A methionine on a helix sits at the heart of this site, offering a binder a flexible, greasy side chain to gather around. It belongs to our target, a bacterial DUF1858 domain-containing protein, and our binder is a nanobody. All the structures and binding effects here are computed estimates that experiments would have to confirm.

Here is the target: MSEINITGDMTTGEVTTRWPKTKEVFSKHFGTGCFTCPAFGGEPISMACTMHSTDVNVFVGELIEAAKKN

And here is the starting nanobody: QVQLQESGGGLVQAGGSLTLSCAVSGLISSTYADGWFRQAPGKEREFVAAIDWRGGTTYYTDSVKGRFTISRDNAKNTVFLQMNSLKPEDTAVYYCAAFVRNSRGYSYNNPFDLYWGQGTQVTVSS

Co-folded model of the target and the binder:
Amino acid sequence: MSEINITGDMTTGEVTTRWPKTKEVFSKHFGTGCFTCPAFGGEPISMACTMHSTDVNVFVGELIEAAKKN
Amino acid sequence: QVQLQESGGGLVQAGGSLTLSCAVSGLISSTYADGWFRQAPGKEREFVAAIDWRGGTTYYTDSVKGRFTISRDNAKNTVFLQMNSLKPEDTAVYYCAAFVRNSRGYSYNNPFDLYWGQGTQVTVSS
Repeated sequence: MSEINITGDMTTGEVTTRWPKTKEVFSKHFGTGCFTCPAFGGEPISMACTMHSTDVNVFVGELIEAAKKN
Repeated sequence: QVQLQESGGGLVQAGGSLTLSCAVSGLISSTYADGWFRQAPGKEREFVAAIDWRGGTTYYTDSVKGRFTISRDNAKNTVFLQMNSLKPEDTAVYYCAAFVRNSRGYSYNNPFDLYWGQGTQVTVSS
């Protein structure tokens, strides 16, 4: 319960499915359109961050905080 | 470890087409995906397109969707970017890139090192 372990090696789909509140972080950094992209869900978070010029450490930290709100 | 060599850049009229190629060599078995980035004068390098090695899944930045197509020839270890309906704002140095998996540990937030080619200039005149 108290341990949220999200890393840049996990896929975007895996994280958003397990912790639905993390979708807010994706929308904030990548825009709401990212969920309609055919490739969304299969890519590692670190790769998604690179493709969107987003700092992976900042992004993962925000994902962890959002996951706690589930 | 991984070497990348771009080719196919040049000068083209607006509305025209151009195909970029990227020959990938070295220790390619660790490569997860190949892609293209571009950098216009005075701007940050930006993502254009990528293709992963296993599933062939393609990724595009919004400004190029419907105009650019990325593909890969696995036999030749070569990545292609077909650029159609080119616009002056597509003018940039285009870099081939490889996402290469590293072995830094289970809790690693960035499992990829990024390797770059030298770049090829694409100029789109109006």

Numbering runs sequentially along each chain, without an antibody scheme. That methionine is the target's M47, and the binder surrounds it with Y32 and A33 from CDR1, Y59 from CDR2 and F99 from CDR3. Framework residues F37 and F47 of the binder rest on the target's T50 and M51, while CDR3 also reaches the target's loop at G8 and D9 and its helix at V56, N57 and V60. Each candidate is built on the running best and compared with it.

We begin with Y59I/Y108H. The binder's Y59 lies against the target's A39, E43, M47 and M51, while Y108, in CDR3, only grazes T7, G8 and D9. As a result of these changes, predicted affinity decreases sharply. No reliable bound structure emerges. Isoleucine may be too short to span the surface the tyrosine covered, though we cannot separate the two changes.

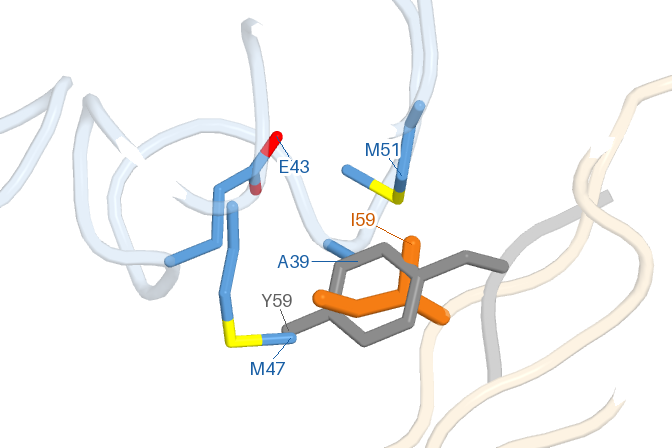
Y59I beside the target's A39, E43, M47 and M51, with the old side chain gray, the new one orange and target residues blue. Each close-up shows one of several predicted models, with close polar atoms joined by dashes; the text counts only contacts that most of the models share.

Next comes F99W, at a ring that presses on the target's M47 and T50. When introduced into this binder, it has essentially no effect on modelled binding. Tryptophan meets the same residues, so there seems to be room for a larger ring but little reward. We stay with the starting design.

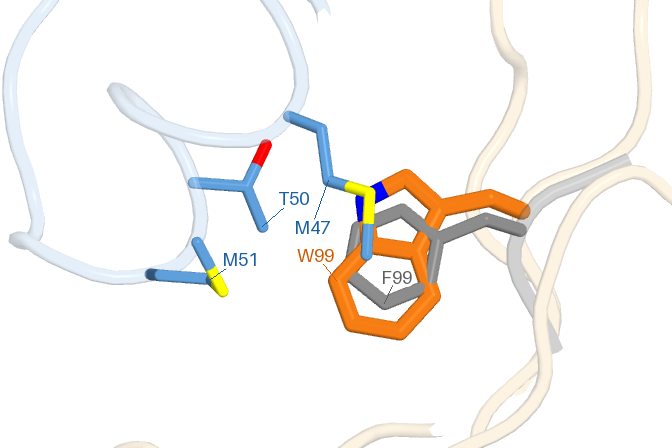
F99W with the target's M47, T50 and M51.

Now take Y108T, at the tyrosine that brushes the target's T7, G8 and D9. If you make this change, predicted binding goes up. The backbone of T108 now hydrogen bonds with the backbone of the target's G8 and D9, and the binder's S107 gains a backbone hydrogen bond to D9, although its N110 leaves the target's V56. A small, branched side chain probably lets the two loops lie close in the right shape. Y108T joins the running best.

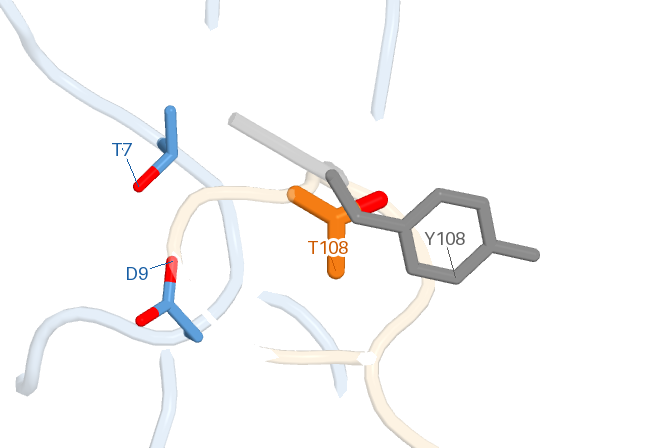
Y108T with the target's T7 and D9.

Consider Y32E/P111L. The binder's Y32 leans on the target's P44 and M47, and its P111, in CDR3, on G8, D9 and S46. With this pair introduced, computed affinity falls steeply, and the binder finds no dependable position. Glutamate brings charge to a nonpolar patch, and leucine removes proline's restraint on the loop. Either could be responsible.

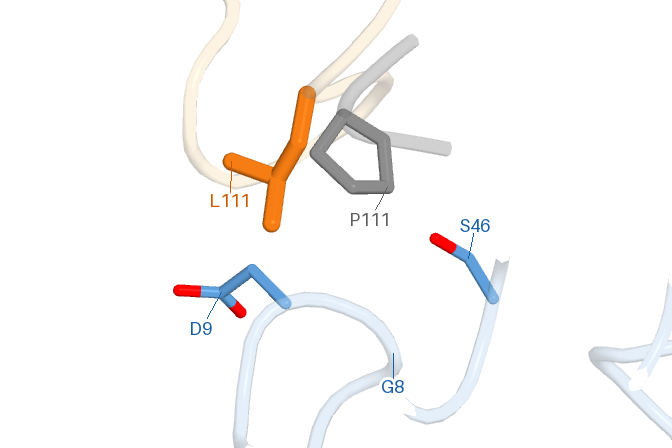
P111L, laid onto the earlier design's pose, with the target's G8, D9 and S46.

F99P returns to the ring on the target's M47 and T50. Per the model, it probably lowers affinity a great deal, leaving no convincing complex. Since tryptophan is tolerated, the likely trouble is that proline removes the broad aromatic face and constrains the backbone at the base of CDR3.

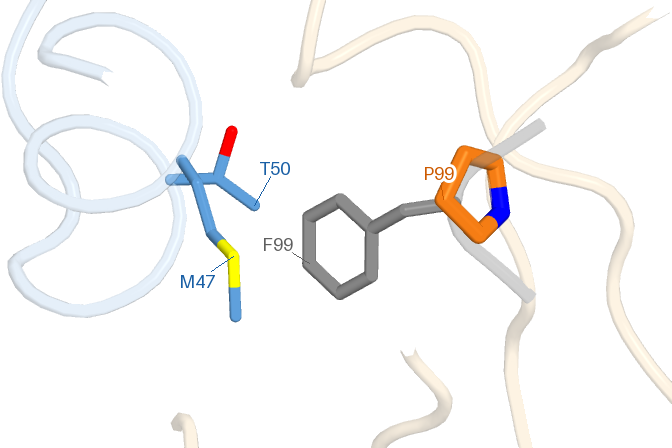
F99P, laid onto the earlier design's pose, with the target's M47 and T50.

Y106S/F112W alters two CDR3 aromatics. Y106 hardly reaches the target's D9, while F112 sits against its P44. As a result of the pair, expected affinity decreases drastically, with no trustworthy arrangement to inspect. Tryptophan might crowd the space by P44, or serine might remove support from within the loop.

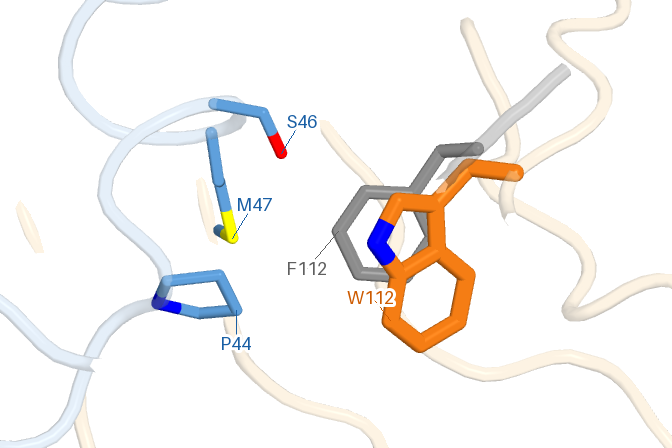
F112W, laid onto the earlier design's pose, with the target's P44, S46 and M47.

Y32L changes just the CDR1 tyrosine on the target's P44 and M47. When introduced into this binder, it severely impairs predicted binding, and the complex becomes uncertain. Leucine is hydrophobic, so greasiness alone appears insufficient. Flat aromatic rings stack well on proline and methionine, and that shape may be what matters.

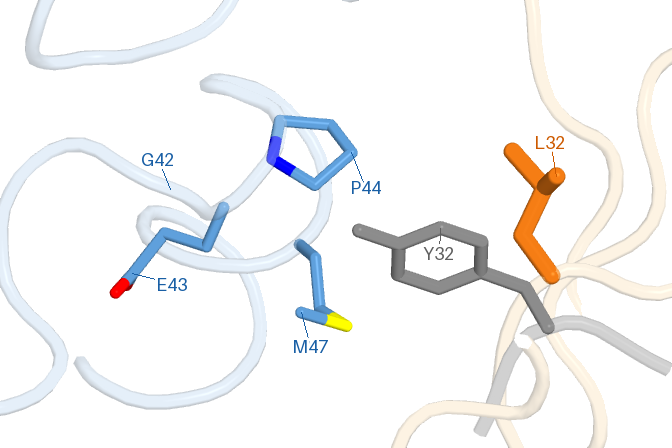
Y32L with the target's G42, E43, P44 and M47.

Over in CDR2 we have D52I, at an aspartate with no lasting contact to the target. If you make this change, modelled binding goes up. I52 settles against the target's M47. The binder's Y59 gives up its own contact with M47 and gains hydrogen bonds to the backbone of the target's A39 and E43. Replacing a charge with a hydrocarbon plausibly gives the methionine a better neighbor and lets the tyrosine find polar partners. We carry D52I forward alongside Y108T.

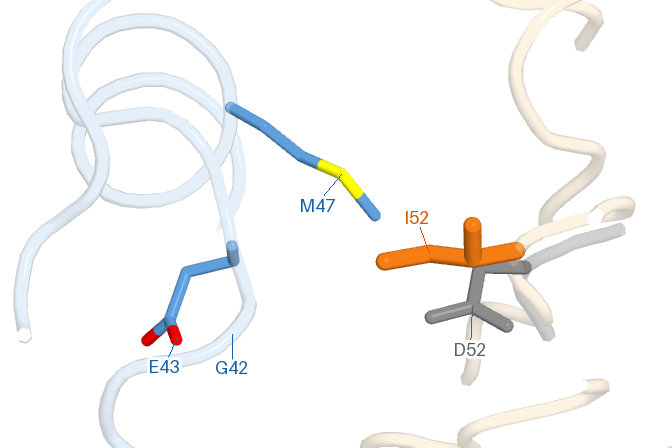
D52I with the target's G42, E43 and M47.

T108N revisits the threonine whose backbone pairs with the target's G8 and D9. With it introduced, predicted affinity falls. Asparagine keeps no stable contact with the target. Because tyrosine also failed to make these bonds, I infer that threonine's compact, branched shape positions the backbone, and that being polar is not enough.

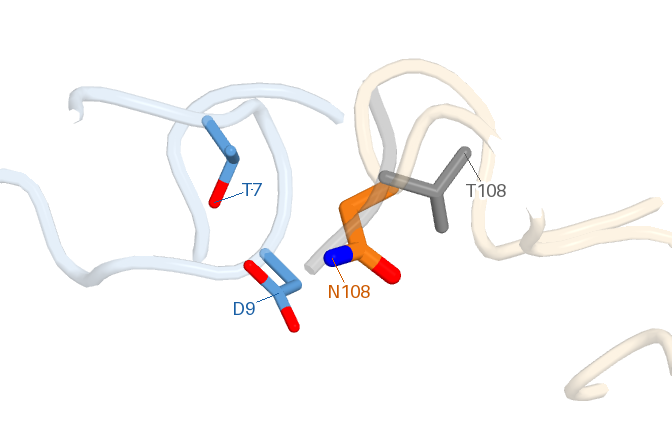
T108N with the target's T7 and D9.

On to S107Y/N109G. In the running best, S107 makes a backbone hydrogen bond to the target's D9. N109 hydrogen bonds to the target's N57 and the backbone of G8, and nestles against V56 and V60. Per the model, the pair probably lowers affinity substantially. Y107 makes no steady contact, and G109 only skims G8, V56 and N57. The binder's T108 loses its backbone pairing with G8 and D9, and its T57 leaves the target's A39. The loop seems to lose its anchorage, though this candidate cannot tell us which change is to blame.

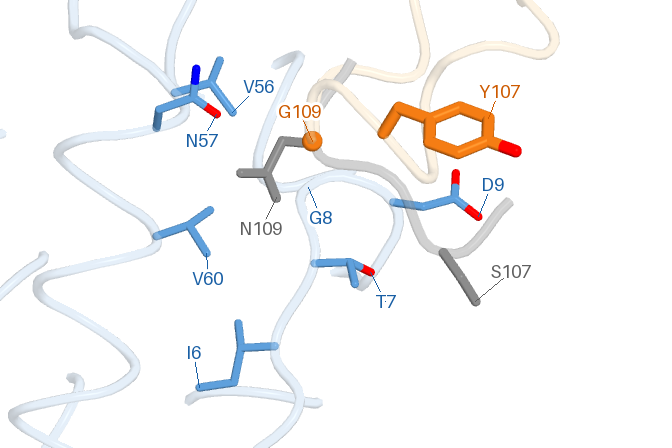
S107Y/N109G with the target's I6, T7, G8, D9, V56, N57 and V60.

Y106F/F112L takes up the tyrosine at the fringe of the target's D9 and the phenylalanine on its P44. As a result of these changes, computed affinity decreases. F106 has no persistent contact, and L112 trades P44 for a faint touch of S46 and M47. The binder's T108 also loses its hydrogen bonds to G8 and D9, suggesting that a disturbance at either position can travel along CDR3.

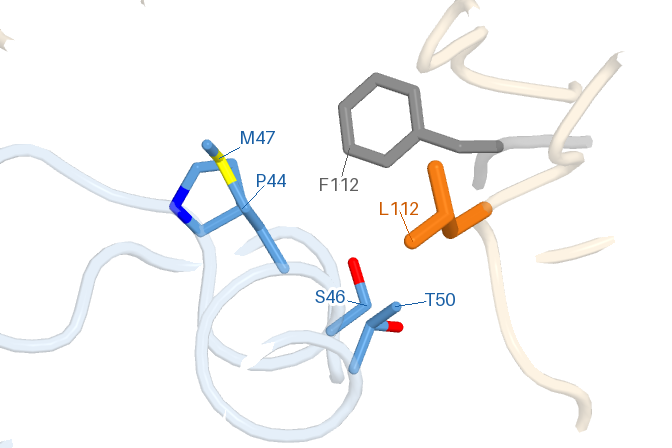
F112L with the target's P44, S46, M47 and T50.

I52V/F112W shortens the side chain on the target's M47 and enlarges the one on its P44. When introduced into this binder, the pair greatly impairs expected binding, and no credible complex forms. Both candidates containing F112W fare this way, which casts suspicion on the larger ring, but it has not been tested alone.

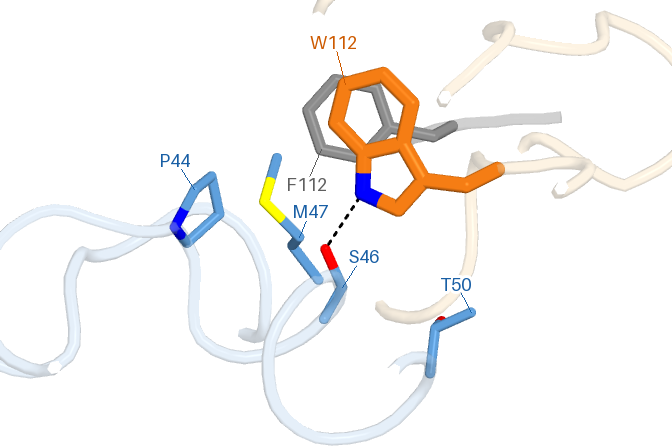
F112W with the target's P44, S46, M47 and T50.

Now look at N109Q/L114F, both in CDR3. N109 bridges the target's G8 and the helix bearing N57, while L114 barely reaches T50. If you make these changes, predicted binding goes far down, with no well-defined placement. Glutamine keeps the amide but extends it, perhaps overshooting its partners. The bulkier residue at 114 could also contribute.

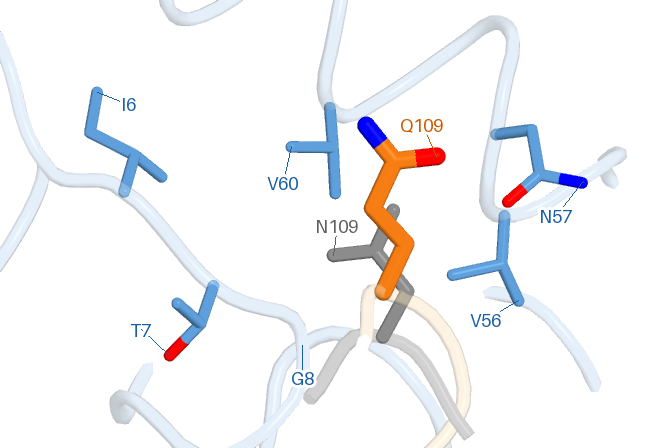
N109Q with the target's I6, T7, G8, V56, N57 and V60.

N109G by itself removes the side chain that meets the target's G8, V56, N57 and V60. With it introduced, modelled affinity falls heavily, and the binder has no secure pose. This change alone is therefore enough to explain the earlier loss with S107Y/N109G. Glycine probably costs both the amide's hydrogen bonds and some loop stiffness.

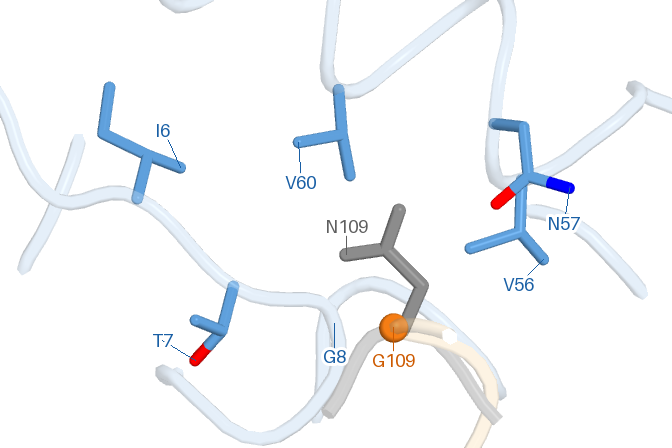
N109G with the target's I6, T7, G8, V56, N57 and V60.

Y32L/Y59S replaces two tyrosines. Y32 covers the target's P44 and M47, while Y59 hydrogen bonds to A39 and E43 and lies against both and M51. Per the model, the pair probably lowers affinity enormously, again without a reliable structure. Serine keeps a hydroxyl but lacks tyrosine's reach. Still, Y32L was already very damaging alone, so we learn little about position 59.

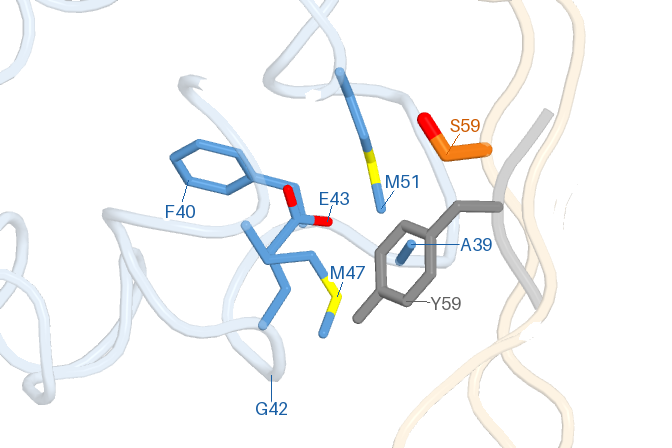
Y59S with the target's A39, F40, G42, E43, M47 and M51.

Then there is F99W/S107R, at the ring on the target's M47 and T50 and the serine with a backbone hydrogen bond to its D9. As a result of this pair, predicted affinity increases. W99 and R107 make the same contacts as their predecessors, so the contacts do not explain the gain. Arginine near an aspartate could be electrostatically favorable, but no salt bridge appears for it. F99W was neutral in an earlier background and S107R is untested alone, so the credit goes to the pair, and we keep both.

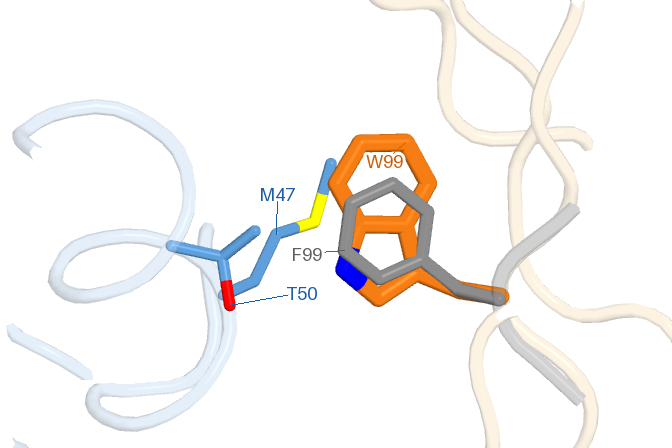
F99W with the target's M47 and T50.

That leaves D52I/F99W/S107R/Y108T as the best design overall, with a confidently modelled interface and predicted binding far better than at the start.

Here is its sequence: QVQLQESGGGLVQAGGSLTLSCAVSGLISSTYADGWFRQAPGKEREFVAAIIWRGGTTYYTDSVKGRFTISRDNAKNTVFLQMNSLKPEDTAVYYCAAWVRNSRGYRTNNPFDLYWGQGTQVTVSS

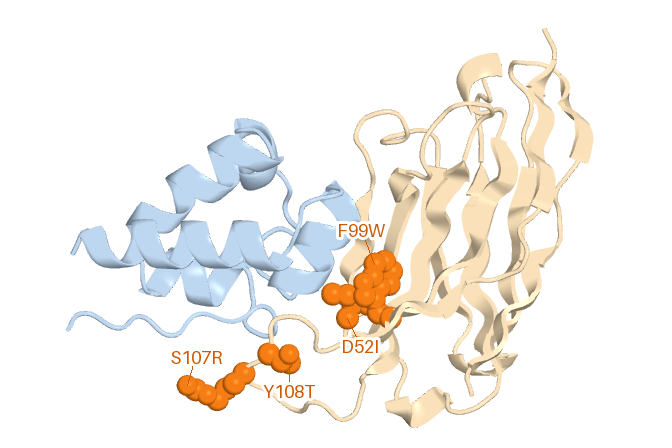
The whole final complex, with the target pale blue, the binder pale orange and side chains that differ from the start as orange spheres.

So what does this target want? Around its P44, M47 and T50, the predictions favor a largely aromatic, nonpolar cover: tyrosine at binder position 32, isoleucine at 52, and phenylalanine or tryptophan at 99. They also support keeping Y59 by the target's A39, E43 and M51, and P111 and F112 by its S46 and P44, although those were only changed in pairs.

At the target's G8 and D9, the predictions favor close backbone pairing, with threonine at binder position 108 and asparagine at 109 linking that loop to the helix at N57. Arginine at 107 is favored in the company of W99. They argue against leucine at 32, aspartate at 52, proline at 99, tyrosine or asparagine at 108 and glycine at 109, and more tentatively against resizing F112 or lengthening N109.